Our target is the polymerase beta nucleotidyltransferase domain-containing protein from Candidatus Shapirobacteria.

Target sequence: MKKIYKNIALKYASILNKNGINVDALYLFGSRIKGTNDKYSDLDTCIVSKSFGEDRVKNSADLYFYTKNASPLIEPHPFSLTDFKDKSNDFAQEIQKTGVRII

Starting nanobody, numbered sequentially along the chain: QVQLQESGGGLVQAGGSLRLSCAASRSLSSRSIMNWYRQPPGMQRELVATITDDDDTKYADSVKGRFTISRDRARNTVYLQMNSLKPEDTGVYYCNAIEFYRRPPGKSKYWGQGTQVTVSS

A model of the two together, with the target as the first chain:
Amino acid sequence: MKKIYKNIALKYASILNKNGINVDALYLFGSRIKGTNDKYSDLDTCIVSKSFGEDRVKNSADLYFYTKNASPLIEPHPFSLTDFKDKSNDFAQEIQKTGVRII
Amino acid sequence: QVQLQESGGGLVQAGGSLRLSCAASRSLSSRSIMNWYRQPPGMQRELVATITDDDDTKYADSVKGRFTISRDRARNTVYLQMNSLKPEDTGVYYCNAIEFYRRPPGKSKYWGQGTQVTVSS
């Protein structure tokens, strides 16, 4: 994993925390982490937060809003603590298997 | 699957106003986010304004109070009303849409080609 991706993720987490979105965990995943990306690929960023409610669109809107202070590469993916721990959540399980935990 | 077309850019004097439009080729789902971004000369693209499917809005601090994002659902169009324009508002303005799906969970992102806004002093 390139150091630039870790630096972007840490900056993003700092911004989120300062703005009332508690970052309980952060995973980077997807093509840039697998090494299958091109120069236009997103940096898939999983944010696990106790601050997130059930409305994924609103949680996502908040996450997209704060990319303005970190990097336009970020493609955010919000998870509540409950959803991320849910063993039946295939997406959460895939992120835990194939992603890199930064926070 | 969705084409976004911006219009309404141009040259305007400082203190002036412009209204940008972003027409979508079809209705977006009720699970969507529409954004305006801008790219100033020699700088990275930055988010300016956002509107969610329930018409909740947010603005970058640099434009708050001067810019207003709004929507006409009948015309599949999102607007950015830009008032009290400053030279630092100069850049290419891009419309962006995000549609969310439930089964399986996922999303699609769409970008327009951009429209130039130039604010002269």
């Amino acid at each position: 994993m390139k150091k630039i991706y870790k630096n972007i993720a840490l900056k993003y987490a700092s911004i989120l925390n300062k703005n009332g979105i508690n970052v309980d965990a952060l995973y980077l995943f997807g093509s840039r982490i697998k090494g299958t990306n091109d120069k236009y690929s997103d940096l898939d960023t999983c944010i696990v937060s106790k601050s997130f409610g059930e409305d994924r669109v609103k949680n996502s809107a908040d996450l997209y809003f704060y990319t303005k202070n970190a990097s336009p590469l970020i493609e955010p993916h919000p998870f509540s603590l409950t959803d991320f721990k849910d063993k039946s959540n295939d997406f959460a399980q895939e992120i835990q298997k194939t992603g890199v935990r930064i926070i | 699957q969705v084409q976004l077309q911006e219009s309404g850019g141009g040259l305007v004097q400082a203190g002036g106003s412009l209204r940008l439009s972003c027409a979508a080729s079809r209705s977006l789902s009720s699970r969507s986010i529409m954004n305006w971004y801008r790219q100033p000369p020699g700088m990275q693209r930055e988010l300016v304004a956002t509107i969610t499917d329930d018409d909740d809005t947010k603005y970058a601090d640099s434009v708050k109070g001067r810019f207003t994002i709004s929507r006409d659902r009948a015309r599949n169009t999102v607007y950015l009303q830009m008032n009290s324009l400053k030279p630092e508002d100069t850049g290419v303005y891009y419309c962006n849409a995000i549609e969310f799906y439930r089964r399986p969970p996922g999303k699609s992102k769409y970008w327009g080609q951009g429209t130039q806004v130039t604010v002269s002093s």

All structures and binding effects here are model predictions, and experiments might show otherwise.

We began with R31D/F100D. The binder's R31, in CDR1, lay against the target's V57, near the like charge of its R56, while F100 in CDR3 covered target V57 and S60. With these edits introduced, predicted affinity fell sharply. No reliable binding pose emerged, perhaps because a small, charged aspartate covers valine poorly.

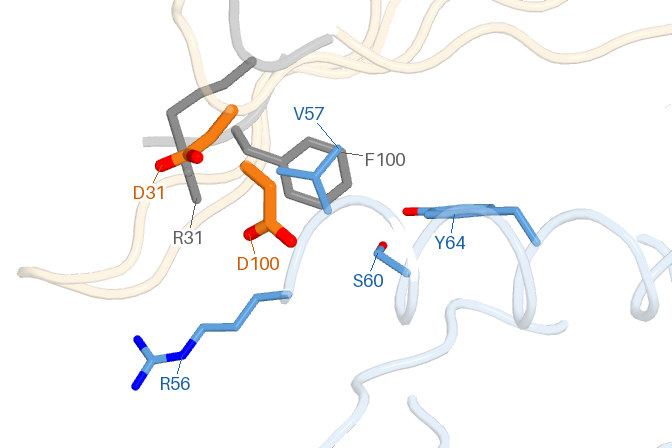
R31D/F100D near target R56, V57 and S60, with old side chains gray, new ones orange and target residues blue. In every panel, a dashed line is a polar contact in that particular model; only those that persist from model to model count as bonds in the text.

Step 2 was T50L/I98P/Y101I. T50 in CDR2 grazed target F65, while in CDR3, I98 rested against target Y64 and Y101 brushed target R56. The edits severely compromised modelled affinity. L50 reached target A61 and F65, and P98 still met Y64, but the binder shifted and F100 lost its contacts. Proline may have distorted CDR3, although we could not separate the three edits.

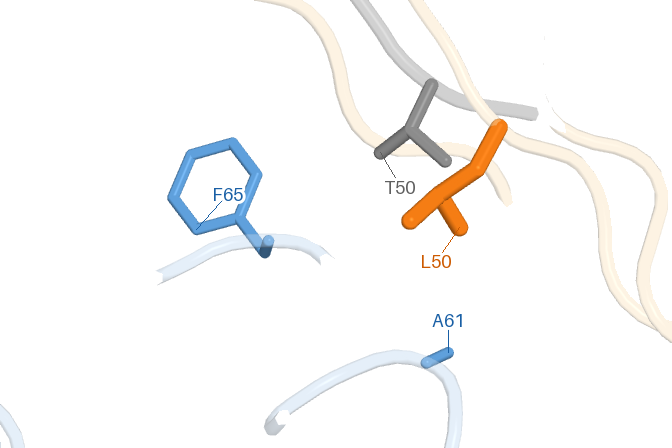
T50L beside target A61 and F65.

Next came I33Y/T50E. I33, in CDR1, sat against target V57, S60 and A61, and T50 lay at the edge of target F65. The pair was predicted to weaken binding greatly. There was no dependable pose, and I suspect this largely nonpolar helix face had little room for tyrosine or little tolerance for glutamate.

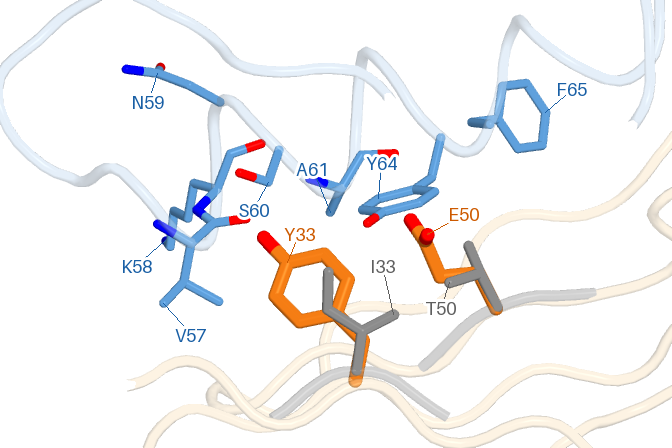
I33Y/T50E overlaid on the earlier pose, near target V57, S60, A61 and F65.

Step 4, I33N/F100D, replaced two hydrophobic residues that shared the target's V57 and S60. In the model, this appeared to compromise binding badly. The complex could not be placed with confidence, plausibly because polar groups now faced a patch that offered them little in return for shedding water.

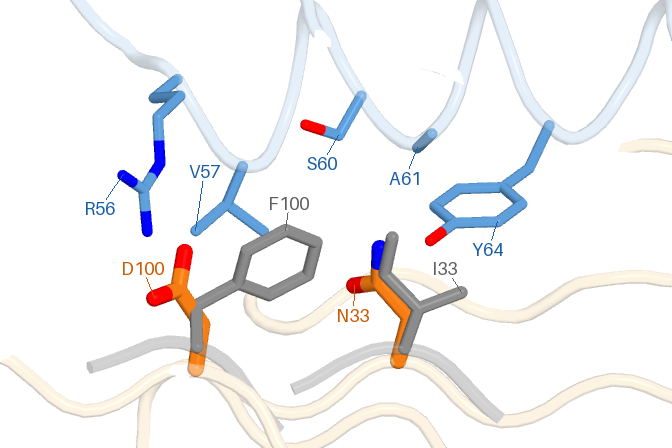
I33N/F100D overlaid on the earlier pose, near target V57, S60 and A61.

Step 5 was R31L/K58F. R31 touched target V57, and the binder's K58, in CDR2, lay along target F65 and formed a salt bridge with target D62. With the pair in place, computed affinity dropped. L31 met target V57 and K58, but F58 moved to target K68, and the shifted pose pulled the binder's I33 off S60 and A61. The new hydrophobic contacts apparently did not repay those lost.

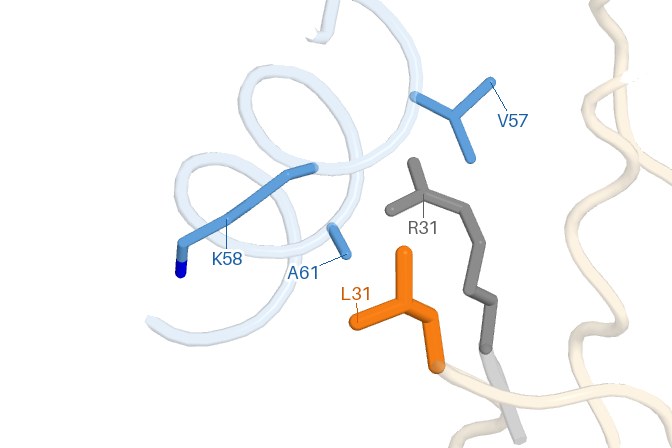
R31L near target V57, K58 and A61, with the old binder overlaid on the new pose.

In step 6, D53A/Y59G/F100T changed two CDR2 residues that skimmed target V57 and F65, respectively, plus the ring covering V57 and S60. These edits cost a great deal of predicted affinity. No credible pose remained. Threonine may have covered too little surface, or glycine may have loosened the binder's framework nearby.

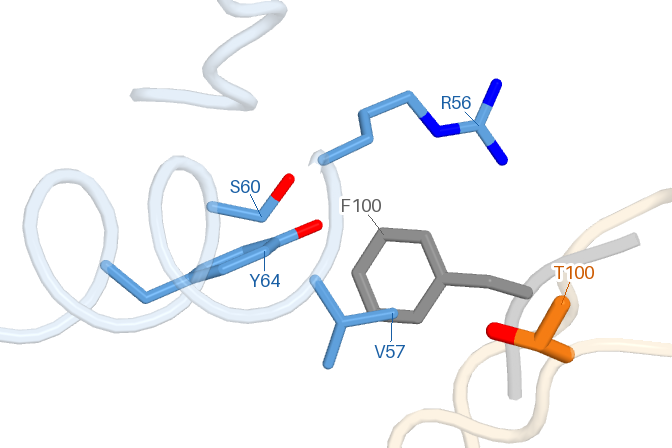
F100T overlaid on the earlier pose, near target R56, V57 and S60.

Step 7 paired F100L/K107R. F100 covered target V57 and S60, while K107 in CDR3 formed a salt bridge with target E75 and hydrogen bonds to Y64 and the P76 backbone. The pair was predicted to strengthen binding, and this became the parent sequence. L100 kept hold of V57. R107 preserved the lysine's interactions and added a hydrogen bond and packing with target H77. Arginine's broad tip can serve several partners at once, which may explain the gain, though leucine could have contributed.

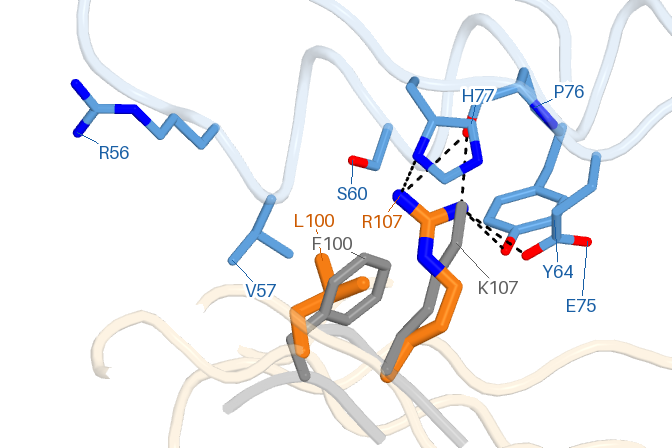
F100L/K107R with target V57, Y64, E75, P76 and H77.

We then tried Y59M/R107F. Y59 only grazed target F65, whereas R107 tied together target Y64, E75, P76 and H77. By the calculations, the pair appeared to damage binding severely. No trustworthy pose was found. Phenylalanine offers neither charge nor side-chain hydrogen bonds, making it the likelier culprit.

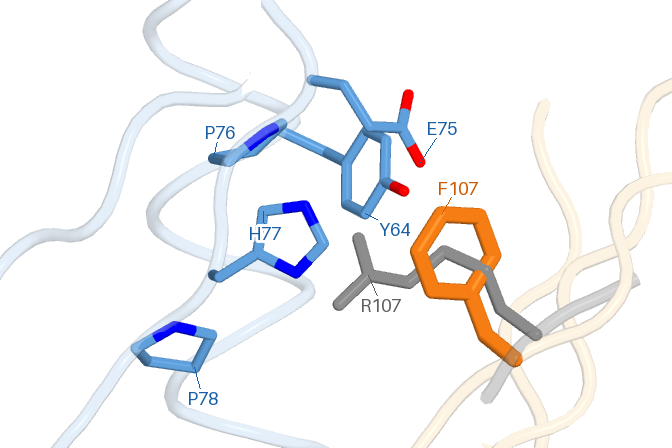
R107F near target Y64, E75, P76 and H77.

Step 9 was R31H/D54N/Y59W. R31 touched target V57, D54 in CDR2 sat near the like-charged target D55, and Y59 brushed target F65. With these introduced, predicted affinity held about steady, and we kept the parent sequence. H31 still met V57, while N54 and W59 made only glancing contacts, so the interface probably changed too little to matter.

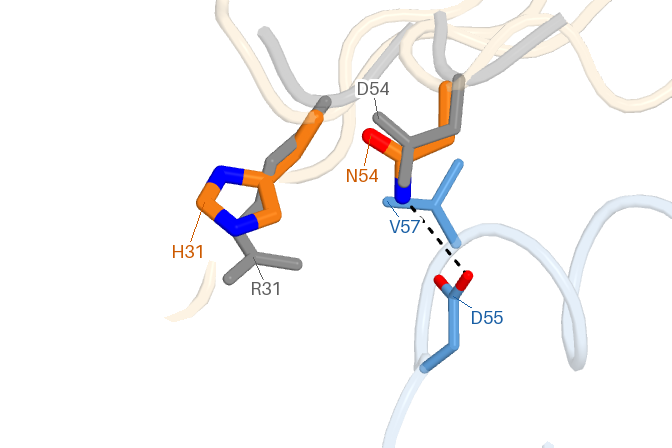
R31H/D54N beside target D55 and V57.

Step 10 was R31E/D53S. R31 rested against target V57, and D53 had no lasting partner. The edits boosted modelled affinity and gave us a new parent sequence. E31 kept V57 and formed a salt bridge with target R56, which the binder's R102 now also touched, while S53 grazed V57. Glutamate plausibly suited this spot by combining nonpolar reach with a complementary charge. Aspartate at 31 had been tried only alongside F100D, so it offered no clean comparison.

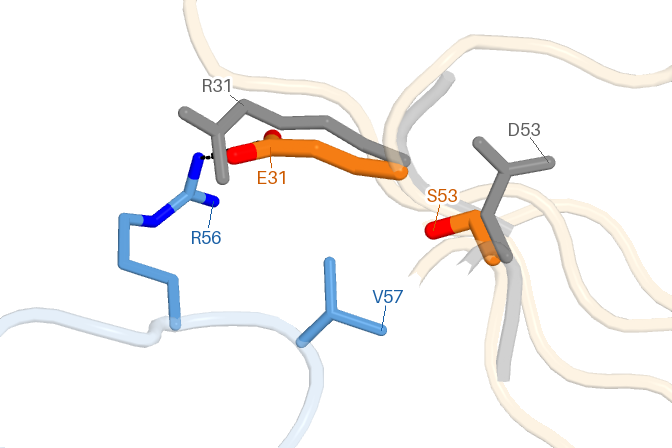
R31E/D53S with target R56 and V57.

In step 11, T52S/Y59F altered a CDR2 threonine lying against target V57 and the tyrosine skimming target F65. This was predicted to weaken binding. S52 made only faint contact with V57 and A61, while F59 remained peripheral. Losing threonine's methyl group may have loosened the fit around the valine.

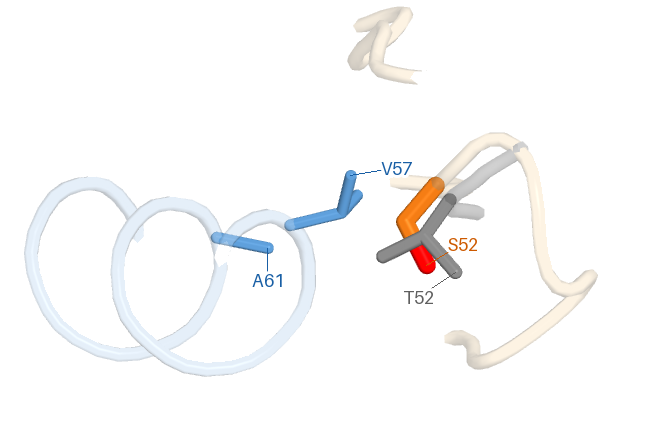
T52S near target V57 and A61.

Next was S32N/D56S. S32 in CDR1 brushed target V57, and D56 in CDR2 sat near the like charge of target D55. In the model, the pair appeared neutral and was not retained. N32 stayed marginal and S56 found no regular partner, suggesting that removing this repulsion was worth little here.

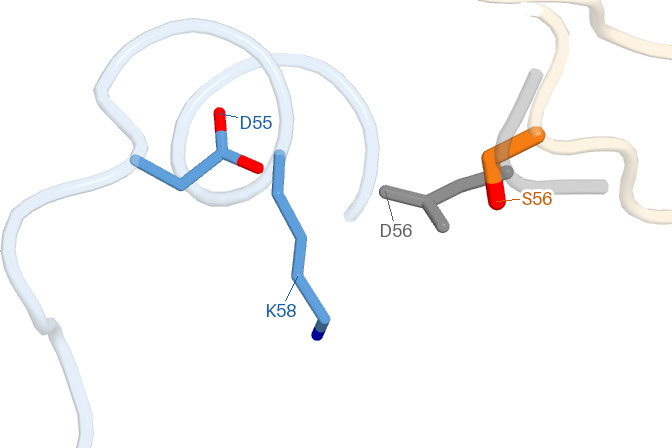
D56S near target D55 and K58.

Step 13 was Y59W/K109Y. Y59 grazed target F65, and K109 in CDR3 formed a second salt bridge to target E75. With these edits, computed affinity declined. W59 stayed peripheral, while Y109 lay against target Y64 and hydrogen-bonded to it and to E75. Since Y59W had appeared in a neutral variant, I suspect those bonds could not replace the lysine's charge.

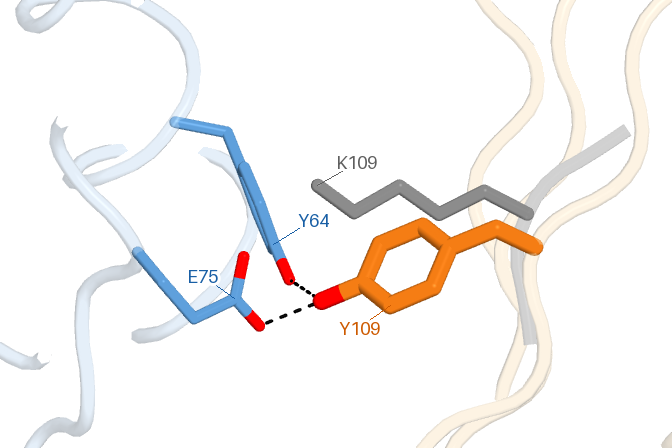
K109Y with target Y64 and E75.

Step 14, S53Y/Y101F, changed residues that only brushed target V57 and R56, respectively. The edits spared predicted affinity, and the parent sequence stayed. Neither new ring engaged the target consistently, so both positions probably lay outside the core interface.

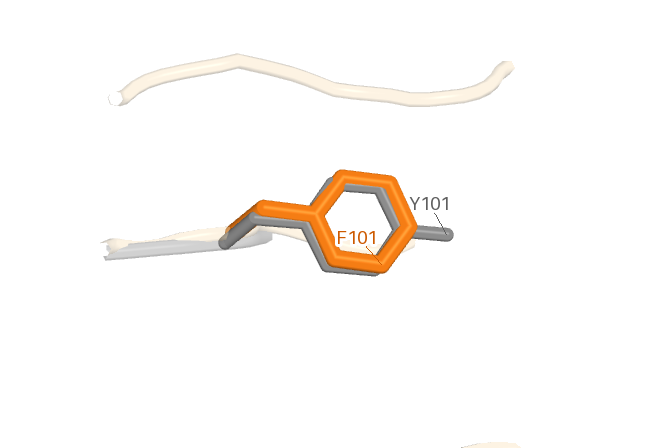
Y101F, with no target residue close enough to be drawn.

Step 15 was S53D/L100D/P105G. S53 grazed target V57, L100 covered V57 and S60, and P105 in CDR3 rested against target F91. The trio was predicted to weaken binding greatly. D53 remained marginal, D100 traded its packing for a salt bridge with target R56, and G105 nearly lost F91. The bridge apparently could not make up for the lost nonpolar contacts, and glycine may also have made the loop floppier.

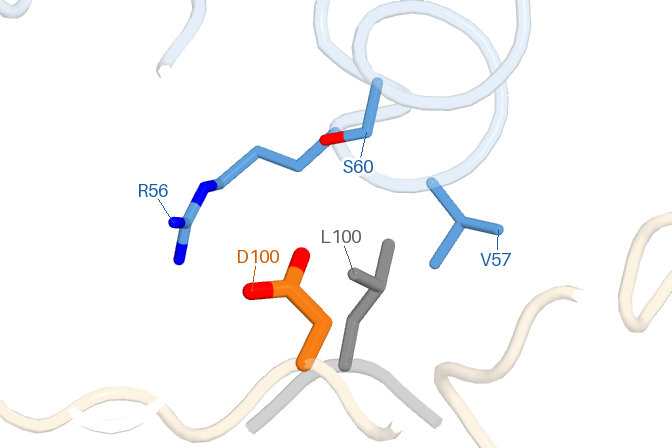
L100D near target R56, V57 and S60.

Step 16 was D54T/D56S/S108D. Both aspartates sat near the negative target D55, while S108 in CDR3 had no regular partner. By the calculations, these edits appeared to boost binding, and the variant became the parent sequence. T54 hydrogen-bonded to target D55 and nestled against it and V57, S56 met target K58, and D108 stayed uninvolved, although the binder's E31 lost its salt bridge. Earlier variants carrying D54N or D56S had been neutral, so threonine's pairing of hydroxyl and methyl, or the removal of both charges together, may have mattered.

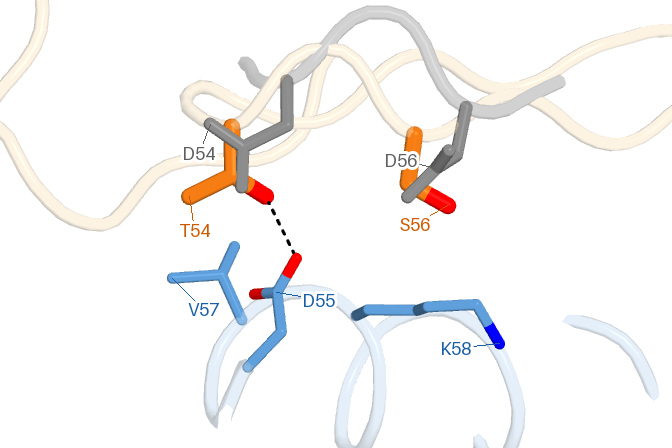
D54T/D56S with target D55, V57 and K58.

Step 17 was S53R/K58R. S53 skimmed target V57, and the binder's K58 lay along target F65. With the two arginines introduced, predicted affinity fell steeply. R53 found no stable partner. R58 kept F65 and gained a salt bridge with target D62 and a hydrogen bond to Y66, but it approached the target's positive K58, and the binder's T54 lost its packing. Repulsion and a disturbed CDR2 are possible reasons, though the contacts do not fully explain so large a loss.

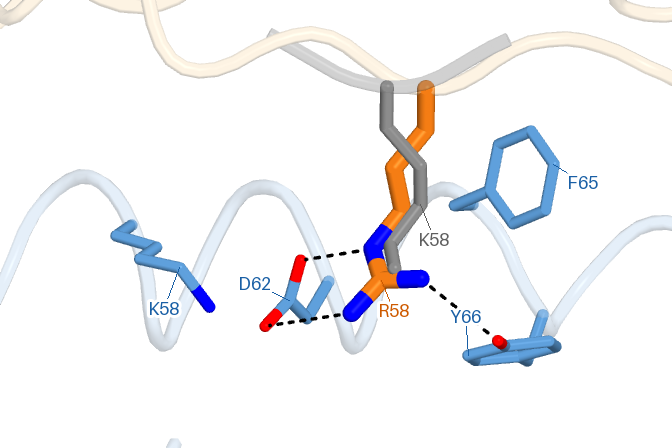
K58R with target K58, D62, F65 and Y66.

The best design was therefore the one from step 16, carrying R31E/D53S/D54T/D56S/F100L/K107R/S108D. It was predicted to bind far better than the start, with a confidently modelled interface.

Final sequence: QVQLQESGGGLVQAGGSLRLSCAASRSLSSESIMNWYRQPPGMQRELVATITSTDSTKYADSVKGRFTISRDRARNTVYLQMNSLKPEDTGVYYCNAIELYRRPPGRDKYWGQGTQVTVSS

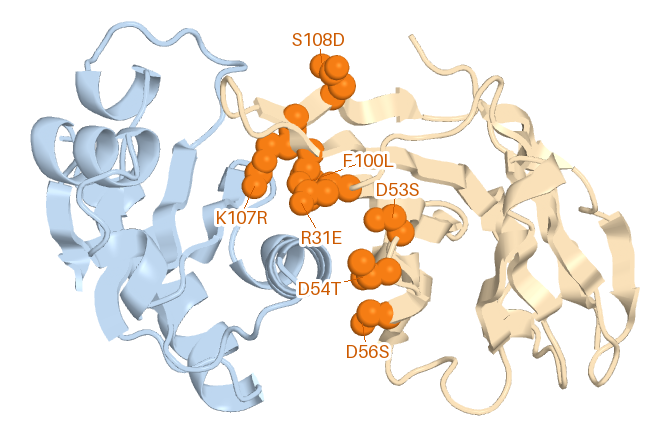
The final complex, with the target pale blue, the binder pale orange and side chains that differ from the start as orange spheres.

So what does this target want? Bearing in mind that the edits always came in groups, the predictions favored nonpolar cover over the helix running from V57 to F65. That came from the binder's I33, L47, I98 and L100, the methyl of T52 and the long chain of K58, with P105 meeting target F91 nearby. At target E75 they favored positive charge, with arginine at binder position 107 also reaching Y64, P76 and H77, and lysine at 109. Near target D55 they favored small, neutral, polar residues at binder positions 54 and 56, and beside R56 and V57, glutamate at 31.

They disfavored variants with aspartate or threonine at binder position 100, tyrosine or asparagine at 33, aromatic rings at 107 or 109, or replacements at 50 or 58. A new salt bridge or hydrogen bond was no guarantee of better predicted binding, especially when existing packing was lost along the way.